The target is the enamine deaminase RidA from Gammaproteobacteria.

Target sequence: MREALISTQLTAPLFRYSQLIKAGPNYVCSGMIALDNETGKLIEGDSGEQARKIFQNLNILIQEFSLSLGDLVSVRIFSRKFDQFPLINQAWEEVFTVDKVPPARAAVGVSALPLNALVEIEFSFYKT

Starting nanobody, numbered sequentially rather than by an antibody scheme: QVQLQESGGGLVQAGGSLRLSCAASGNKFYLRNMGWYRQAPGKEREFVAAININGVTNYADSVKGRFTISRDNAKNTVYLQMNSLKPEDTAVYYCASGGLRYWGQGTQVTVSS

A model of the two together, with the target as the first chain:
């Protein structure tokens, strides 16, 4: 019933978890942080720059598995420096422009993220 | 310098078998997901199979049950065993490695009727 989808375009997970799980029409992506795909390291920059990198990597994953931004139903944003959330929202609005219906969103501040990341984003899709 | 080198293609009759190899240069092969793609004349490149660092595999529906991907981390090599080949499997087969943004020359597989 569940299938782990393996990306050959993004950096492999650092630990034992699946990057993307397909369960029928539902696709759940593990939380993404702003990794450089060639080095596997977190990029430098503020929360906005890290959010943009996450969306760039999301686009790679979307193209790889024939998904679309319109298939997104739920997005959860975890921010270590929540006073920088406006920078994350600016990156968000560059992706979900006024002519698009954005997915449902939650955003919360957290004390820590992997590799000392500033932003982690979890994406969930529905595609029939 | 080529970091991914595909081999093992050739001409084979329908129903036959081939085994493709992809030698990856460099250290850290064991940290990379590996996969195979193919491109037939006049068509876009399509996914064939992938294997993650833990040995979990995915296959395109068109090849499930006929193709098997495997890896040998000691040799930095990924393999594609192709059985019960059909003319529609005719394509150039390309190896892919996670995080790398290039394709090798590929290896031609031609399946005759």
């Amino acid at each position: 019933m569940r299938e782990a989808l393996i990306s050959t375009q993004l950096t492999a997970p650092l630990f034992r978890y699946s990057q993307l799980i397909k369960a029928g029409p539902n696709y759940v992506c593990s939380g993404m942080i702003a990794l450089d795909n060639e080095t596997g390291k977190l990029i430098e920059g503020d929360s906005g720059e890290q959010a943009r990198k996450i969306f760039q990597n999301l686009n790679i994953l979307i193209q790889e598995f024939s998904l679309s931004l319109g298939d997104l139903v739920s997005v959860r944003i975890f921010s270590r420096k929540f006073d920088q959330f406006p920078l994350i929202n600016q990156a968000w609005e560059e992706v979900f422009t006024v002519d698009k219906v954005p997915p449902a969103r939650a955003a919360v501040g957290v004390s820590a993220l992997p590799l000392n990341a500033l932003v982690e984003i979890e994406f969930s899709f529905y595609k029939t | 310098q080529v970091q991914l080198q595909e081999s093992g293609g050739g001409l084979v009759q329908a129903g036959g078998s081939l085994r493709l190899s992809c030698a990856a240069s460099g250290n850290k092969f064991y940290l990379r997901n590996m996969g195979w793609y193919r491109q037939a004349p006049g068509k876009e490149r399509e996914f064939v199979a992938a294997i993650n660092i833990n040995g979990v595999t995915n296959y395109a529906d068109s090849v499930k049950g006929r193709f098997t991907i495997s890896r040998d981390n000691a040799k930095n090599t990924v393999y594609l065993q192709m059985n019960s080949l059909k003319p529609e499997d005719t394509a150039v087969y390309y190896c892919a490695s996670g995080g790398l943004r290039y394709w090798g020359q590929g290896t031609q597989v031609t399946v005759s009727s």

All structures and binding outcomes here come from computation, not experiment.

## Round 1: Leu31 and Asn58

In the starting binder, Leu31 in CDR1 grazes target Ala12, while Asn58 in CDR2 hydrogen-bonds to the backbone of target Ala4 and Ile6 and rests against Ile6. What do Leu31Ile and Asn58Ile do?

Result: The modelled interaction gets weaker, and the starting design remains the baseline. No reliable binding arrangement emerges. An isoleucine side chain cannot replace the hydrogen bonds of Asn58, a plausible cost, though either mutation could be responsible.

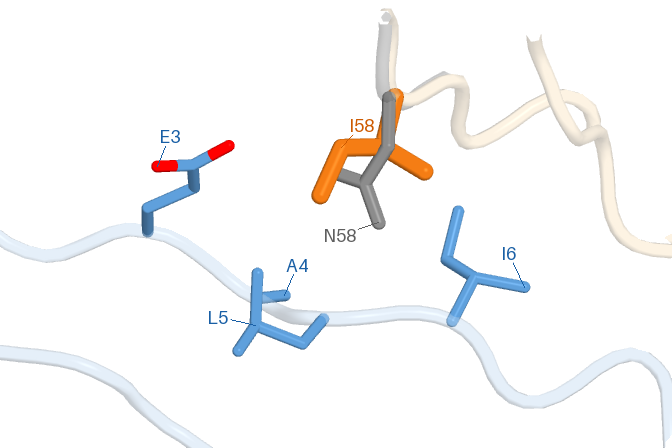
Asn58Ile is overlaid on the baseline pose near target Ala4 and Ile6, with the old side chain gray, the new one orange and target residues blue. The close-ups each come from a single predicted structure, whose polar contacts are dashed; the text counts only contacts that most of the models share.

## Round 2: Ala96 and Arg101

In the binder's CDR3, Ala96 brushes target Thr8 and Gln9, and Arg101 just reaches target Glu38. How do Ala96Gln and Arg101His fare?

Result: The pair weakens the modelled interaction and is dropped. The binder's placement becomes uncertain. Added bulk at 96 or reduced positive charge at 101 may be the cause.

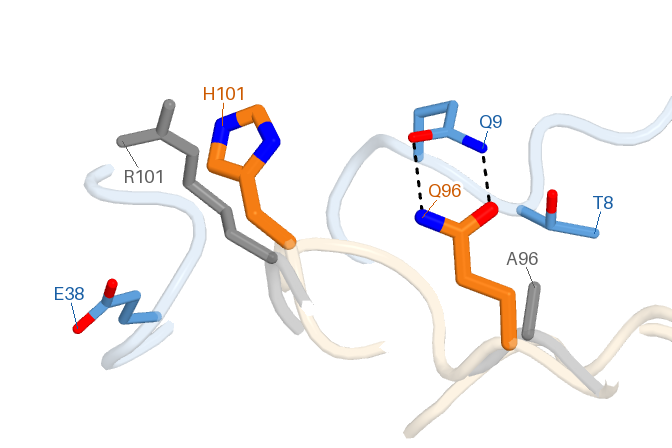
Ala96Gln and Arg101His appear with target Thr8, Gln9 and Glu38.

## Round 3: Asn33 and Gly98

Binder Asn33 in CDR1 lies against target Ile6 and hydrogen-bonds to Gln19 and the Ser7 backbone. Gly98 in CDR3 shares a backbone hydrogen bond with target Thr8. What follows from Asn33Ser and Gly98Ser?

Result: The modelled interaction is about as strong as before, so the baseline stays. Ser33 loses the hydrogen bonds and only skims target Ile6, Ser7 and Ala12. Ser98 keeps the backbone bond and adds packing against Thr8, perhaps offsetting that loss.

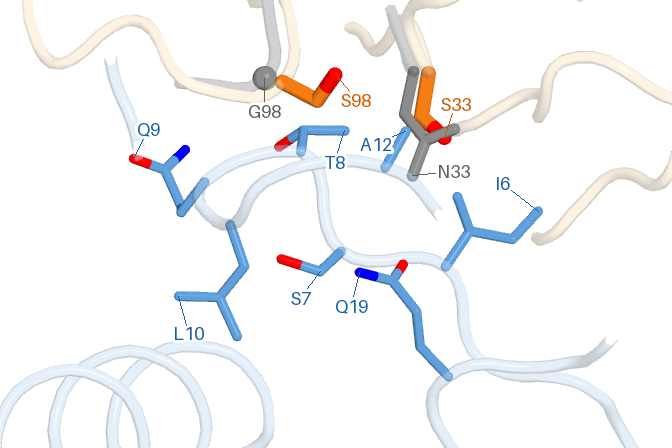
Asn33Ser and Gly98Ser are shown near target Ile6, Ser7, Thr8 and Gln19.

## Round 4: Arg32 and Ile51

Binder Arg32 in CDR1 has marginal contact with target Glu38, as Ile51 in CDR2 does with target Ile6. What is the effect of Arg32Leu with Ile51Val?

Result: A weaker modelled interaction leaves the baseline in place. The variant has no dependable pose, but removing a positive charge near Glu38 may contribute.

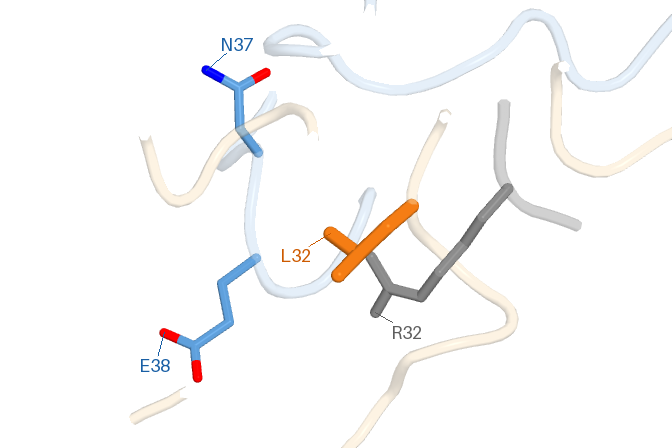
Arg32Leu is shown beside target Asn37 and Glu38.

## Round 5: Leu31 and Arg32

The binder's CDR1 neighbours Leu31 and Arg32 lightly touch target Ala12 and Glu38, respectively. What if both become amides, through Leu31Gln and Arg32Asn?

Result: The modelled interaction weakens, and neither mutation is kept. No clear pose is predicted. Losing the Arg32 charge is again a candidate cause, though it is never tested alone.

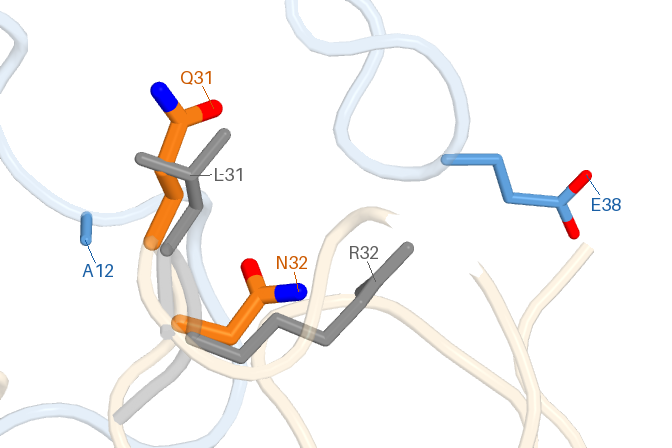
Leu31Gln and Arg32Asn appear with target Ala12 and Glu38.

## Round 6: Ala50 and Asn58

Binder Ala50 and Asn58, both in CDR2, sit against target Ile6, and Asn58 also bonds to the target backbone. How does the design respond to Ala50Tyr and Asn58Asp?

Result: Its modelled interaction is weaker, so the baseline holds. The binding geometry is unresolved. Tyrosine may crowd Ile6, and aspartate lacks the amide with which asparagine donates hydrogen bonds.

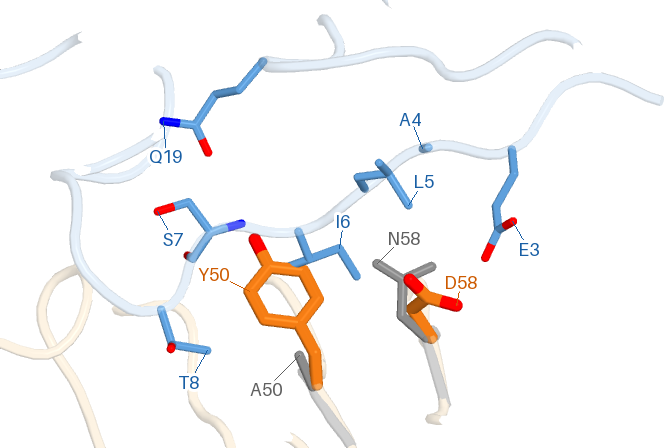
Ala50Tyr and Asn58Asp are overlaid on the baseline pose near target Ala4, Ile6 and Gln19.

## Round 7: Met34 and Ser97

Binder Met34 in CDR1 and Ser97 in CDR3 both graze target Thr8. What comes of Met34Asp and Ser97Thr?

Result: These mutations make the modelled interaction weaker and are set aside. No convincing pose remains. This methionine usually points into a nanobody's core, where a charge could disturb the fold.

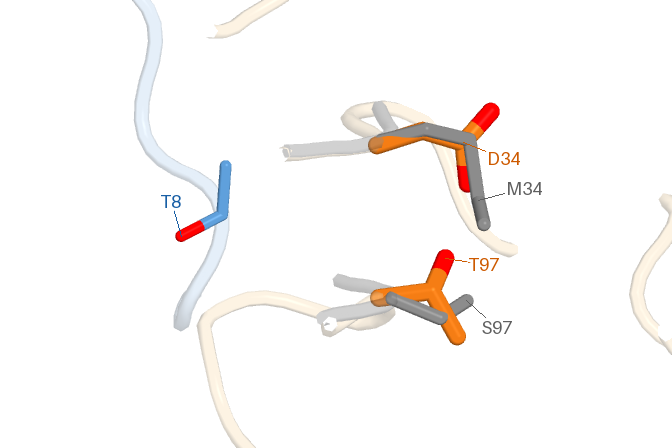
Met34Asp and Ser97Thr are overlaid on the baseline pose beside target Thr8.

## Round 8: Val56 and Asn58

In the binder's CDR2, Val56 and Asn58 both lean on target Ile6, with Asn58 also bonding to the target backbone. What do Val56Ile and Asn58Ile change?

Result: The modelled interaction gets weaker, and the baseline is retained. The binder cannot be placed reliably. As in round 1, extra hydrophobic surface may be a poor trade for the hydrogen bonds of Asn58.

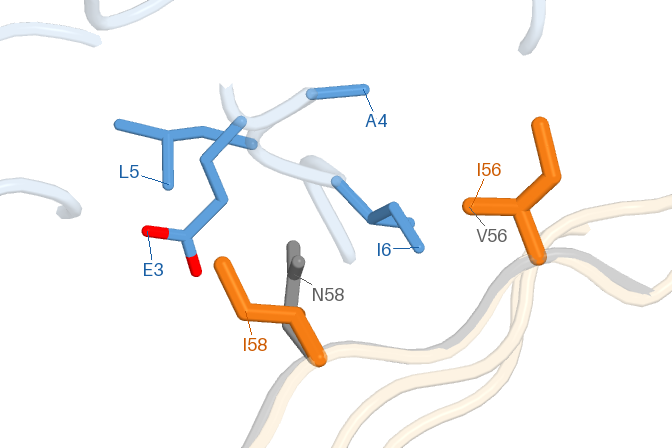
Val56Ile and Asn58Ile are overlaid on the baseline pose along target Glu3 to Ile6.

## Round 9: Ile51 and Ile53

Binder Ile51 skims target Ile6, and Ile53 rests on target Ala12. How does CDR2 take the aromatic rings of Ile51Tyr and Ile53Tyr?

Result: The modelled interaction comes out weaker, and both isoleucines stay. The rings may be too bulky, but there is no trustworthy pose to confirm this.

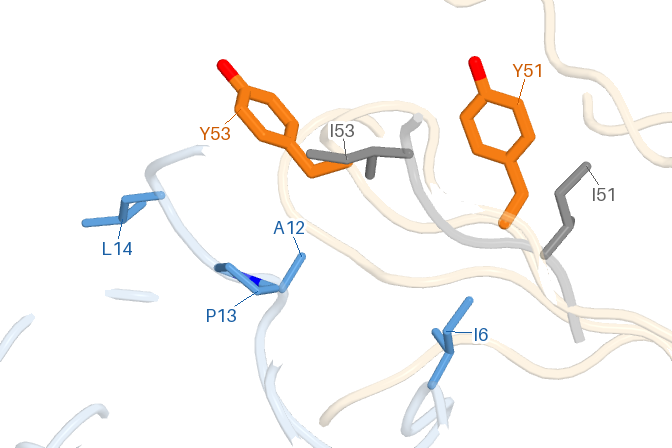
Ile51Tyr and Ile53Tyr appear with target Ile6, Ala12, Pro13 and Leu14.

## Round 10: Ala50 and Gly99

Binder Ala50 contacts target Ile6, while Gly99 in CDR3 shares a backbone hydrogen bond with target Gln9. What happens with Ala50Ser and Gly99Ser?

Result: The serines weaken the modelled interaction and are discarded. The pose is uncertain. A hydroxyl at 50 may suit the nonpolar Ile6 poorly, though its effect cannot be separated from that of Ser99.

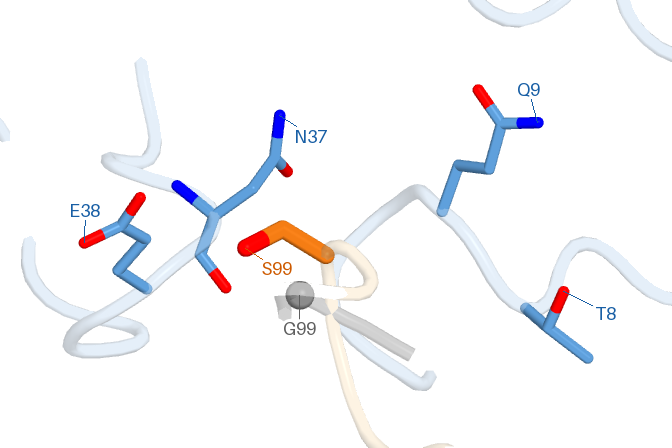
Gly99Ser is shown with target Thr8, Gln9, Asn37 and Glu38.

## Round 11: Ser97 and Arg101

In the binder's CDR3, Ser97 brushes target Thr8 and Arg101 brushes target Glu38. Where do Ser97Asp and Arg101Lys lead?

Result: They lead to a weaker modelled interaction, leaving the baseline unchanged. No well-defined pose emerges. Lysine preserves the positive charge, so the cost may lie in the new acid or in losing arginine's broader hydrogen bonding.

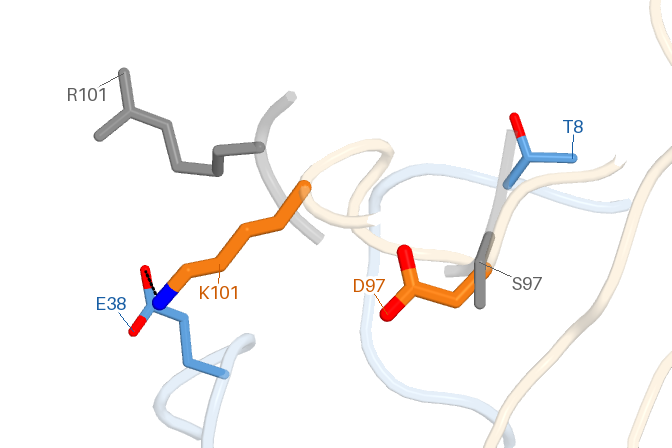
Ser97Asp and Arg101Lys appear with target Thr8 and Glu38.

## Round 12: Leu31 and Tyr102

Binder Leu31 grazes target Ala12, and Tyr102 in CDR3 has no consistent target contact. What do Leu31Asn and Tyr102Arg do?

Result: The modelled interaction gets stronger, and this variant becomes the baseline. Arg102 forms a salt bridge with target Glu38, and binder Arg101 now rests against target Ile60. Asn31 still only grazes Ala12, so the new charge pair is the likelier explanation, although the mutations are not separated.

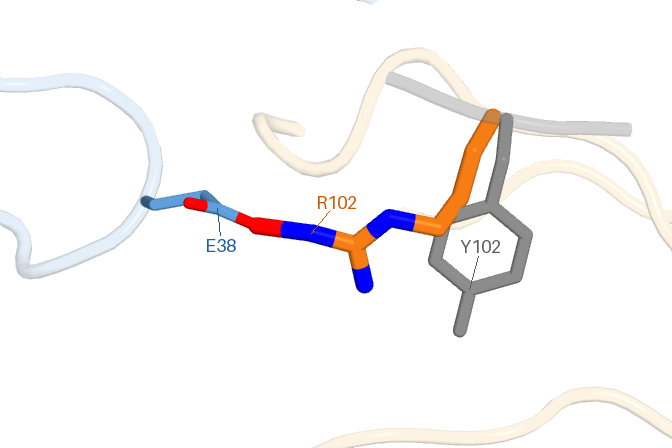
Tyr102Arg is shown beside target Glu38.

## Round 13: Asn31 and Gly99

Binder Asn31 lightly touches target Ala12, and Gly99 bonds backbone to backbone with target Gln9. How do Asn31Asp and Gly99Ser fare?

Result: The modelled interaction is far weaker, and the round 12 baseline stands. No reliable pose is found. Gly99Ser also features in round 10, suggesting that serine suits this spot poorly, but the new charge at 31 could matter too.

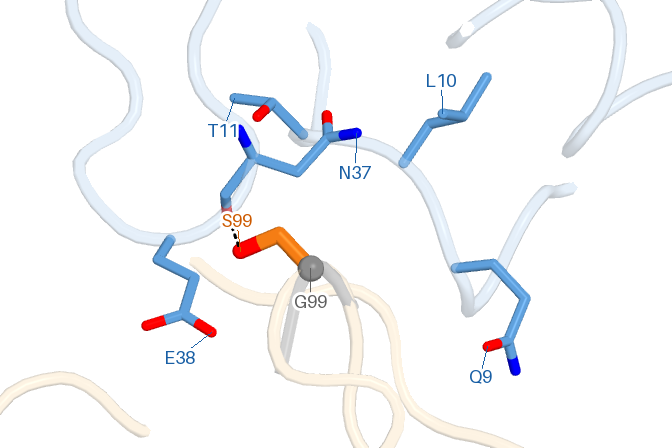
Gly99Ser is shown near target Gln9, Leu10, Asn37 and Glu38.

## Round 14: Val56 and Asn58

Binder Val56 and Asn58 still lie against target Ile6, and Asn58 still bonds to the backbone of target Ala4 and Ile6. What do Val56Ile and Asn58Ile do on this baseline?

Result: They make the modelled interaction much weaker and are not kept. The binder's placement is again unclear. The repeat fits a need for the Asn58 amide, without clearing Val56Ile.

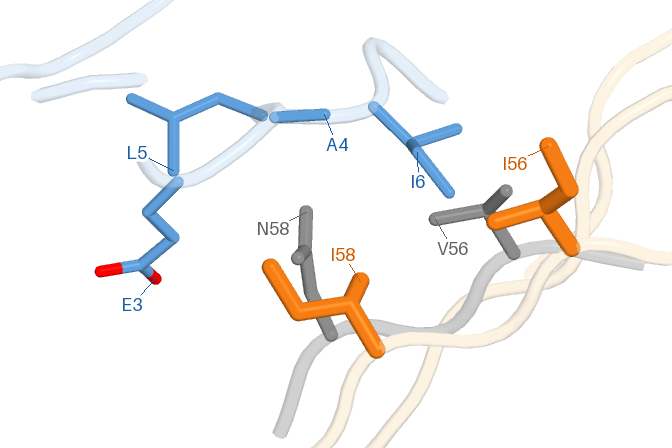
Val56Ile and Asn58Ile appear along target Glu3 to Ile6.

## Round 15: Asn52 and Gly99

Binder Asn52 in CDR2 sits against target Ile6, and Gly99 shares its backbone hydrogen bond with target Gln9. What follows from Asn52Asp and Gly99Pro?

Result: The modelled interaction gets far stronger, and both mutations join the baseline. Asp52 stays against Ile6, while Pro99 trades the Gln9 bond for packing against target Asn37.

Elsewhere, target Glu3 gains a hydrogen bond from binder Asn58 and a salt bridge from framework Lys64, and binder Leu100 bonds backbone to backbone with target Thr8. Binder Arg32, Asn33 and Tyr37 lose hydrogen bonds to the target's Glu38 backbone, Gln19 and Thr8, respectively. Proline restricts the backbone as serine cannot and may hold CDR3 in a better-fitting shape, though Asp52 may share the credit.

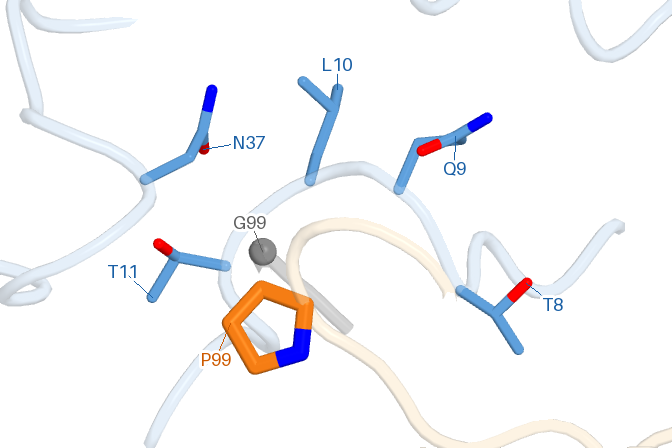
Gly99Pro is shown with target Thr8 to Thr11 and Asn37.

## What the predictions favor

The best design carries Leu31Asn, Asn52Asp, Gly99Pro and Tyr102Arg. Its interface is confidently predicted, and its modelled interaction is far stronger than that of the start.

Final sequence: QVQLQESGGGLVQAGGSLRLSCAASGNKFYNRNMGWYRQAPGKEREFVAAIDINGVTNYADSVKGRFTISRDNAKNTVYLQMNSLKPEDTAVYYCASGPLRRWGQGTQVTVSS

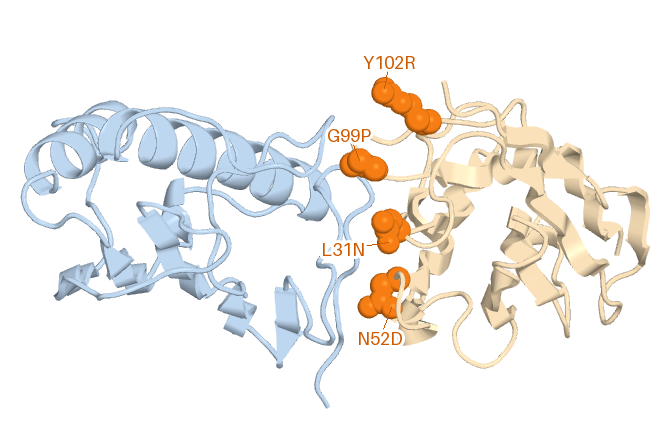
The final complex shows the target in pale blue and the binder in pale orange, with mutated side chains as orange spheres.

The predictions favor a binder that follows the target's N-terminal loop. Compact side chains at binder Asn33, Ala50 and Asp52 surround target Ile6, with Asn33 also bonding to the Ser7 backbone. An amide at binder 58 bonds to target Glu3 and the Ala4 backbone, and positive Lys64 pairs with Glu3. Further along, hydrophobic binder Ile53 meets target Leu14, while polar binder Asn54 bonds to the Phe15 backbone and lies against Arg16.

In CDR3, they favor nonpolar Pro99 and Leu100 against target Asn37, with the backbone of Leu100 and Arg101 bonding along target Thr8 and Gln9. Positive side chains complete the interface, binder Arg101 pairing with target Glu64 and Arg102 with target Glu38.

They disfavor variants that replace binder Asn58, remove the Arg32 charge, add tyrosines to CDR2, put acids at 34 or 97, or place serine at 99. Each of these cautions rests on paired mutations, so the blame on any single one remains an inference.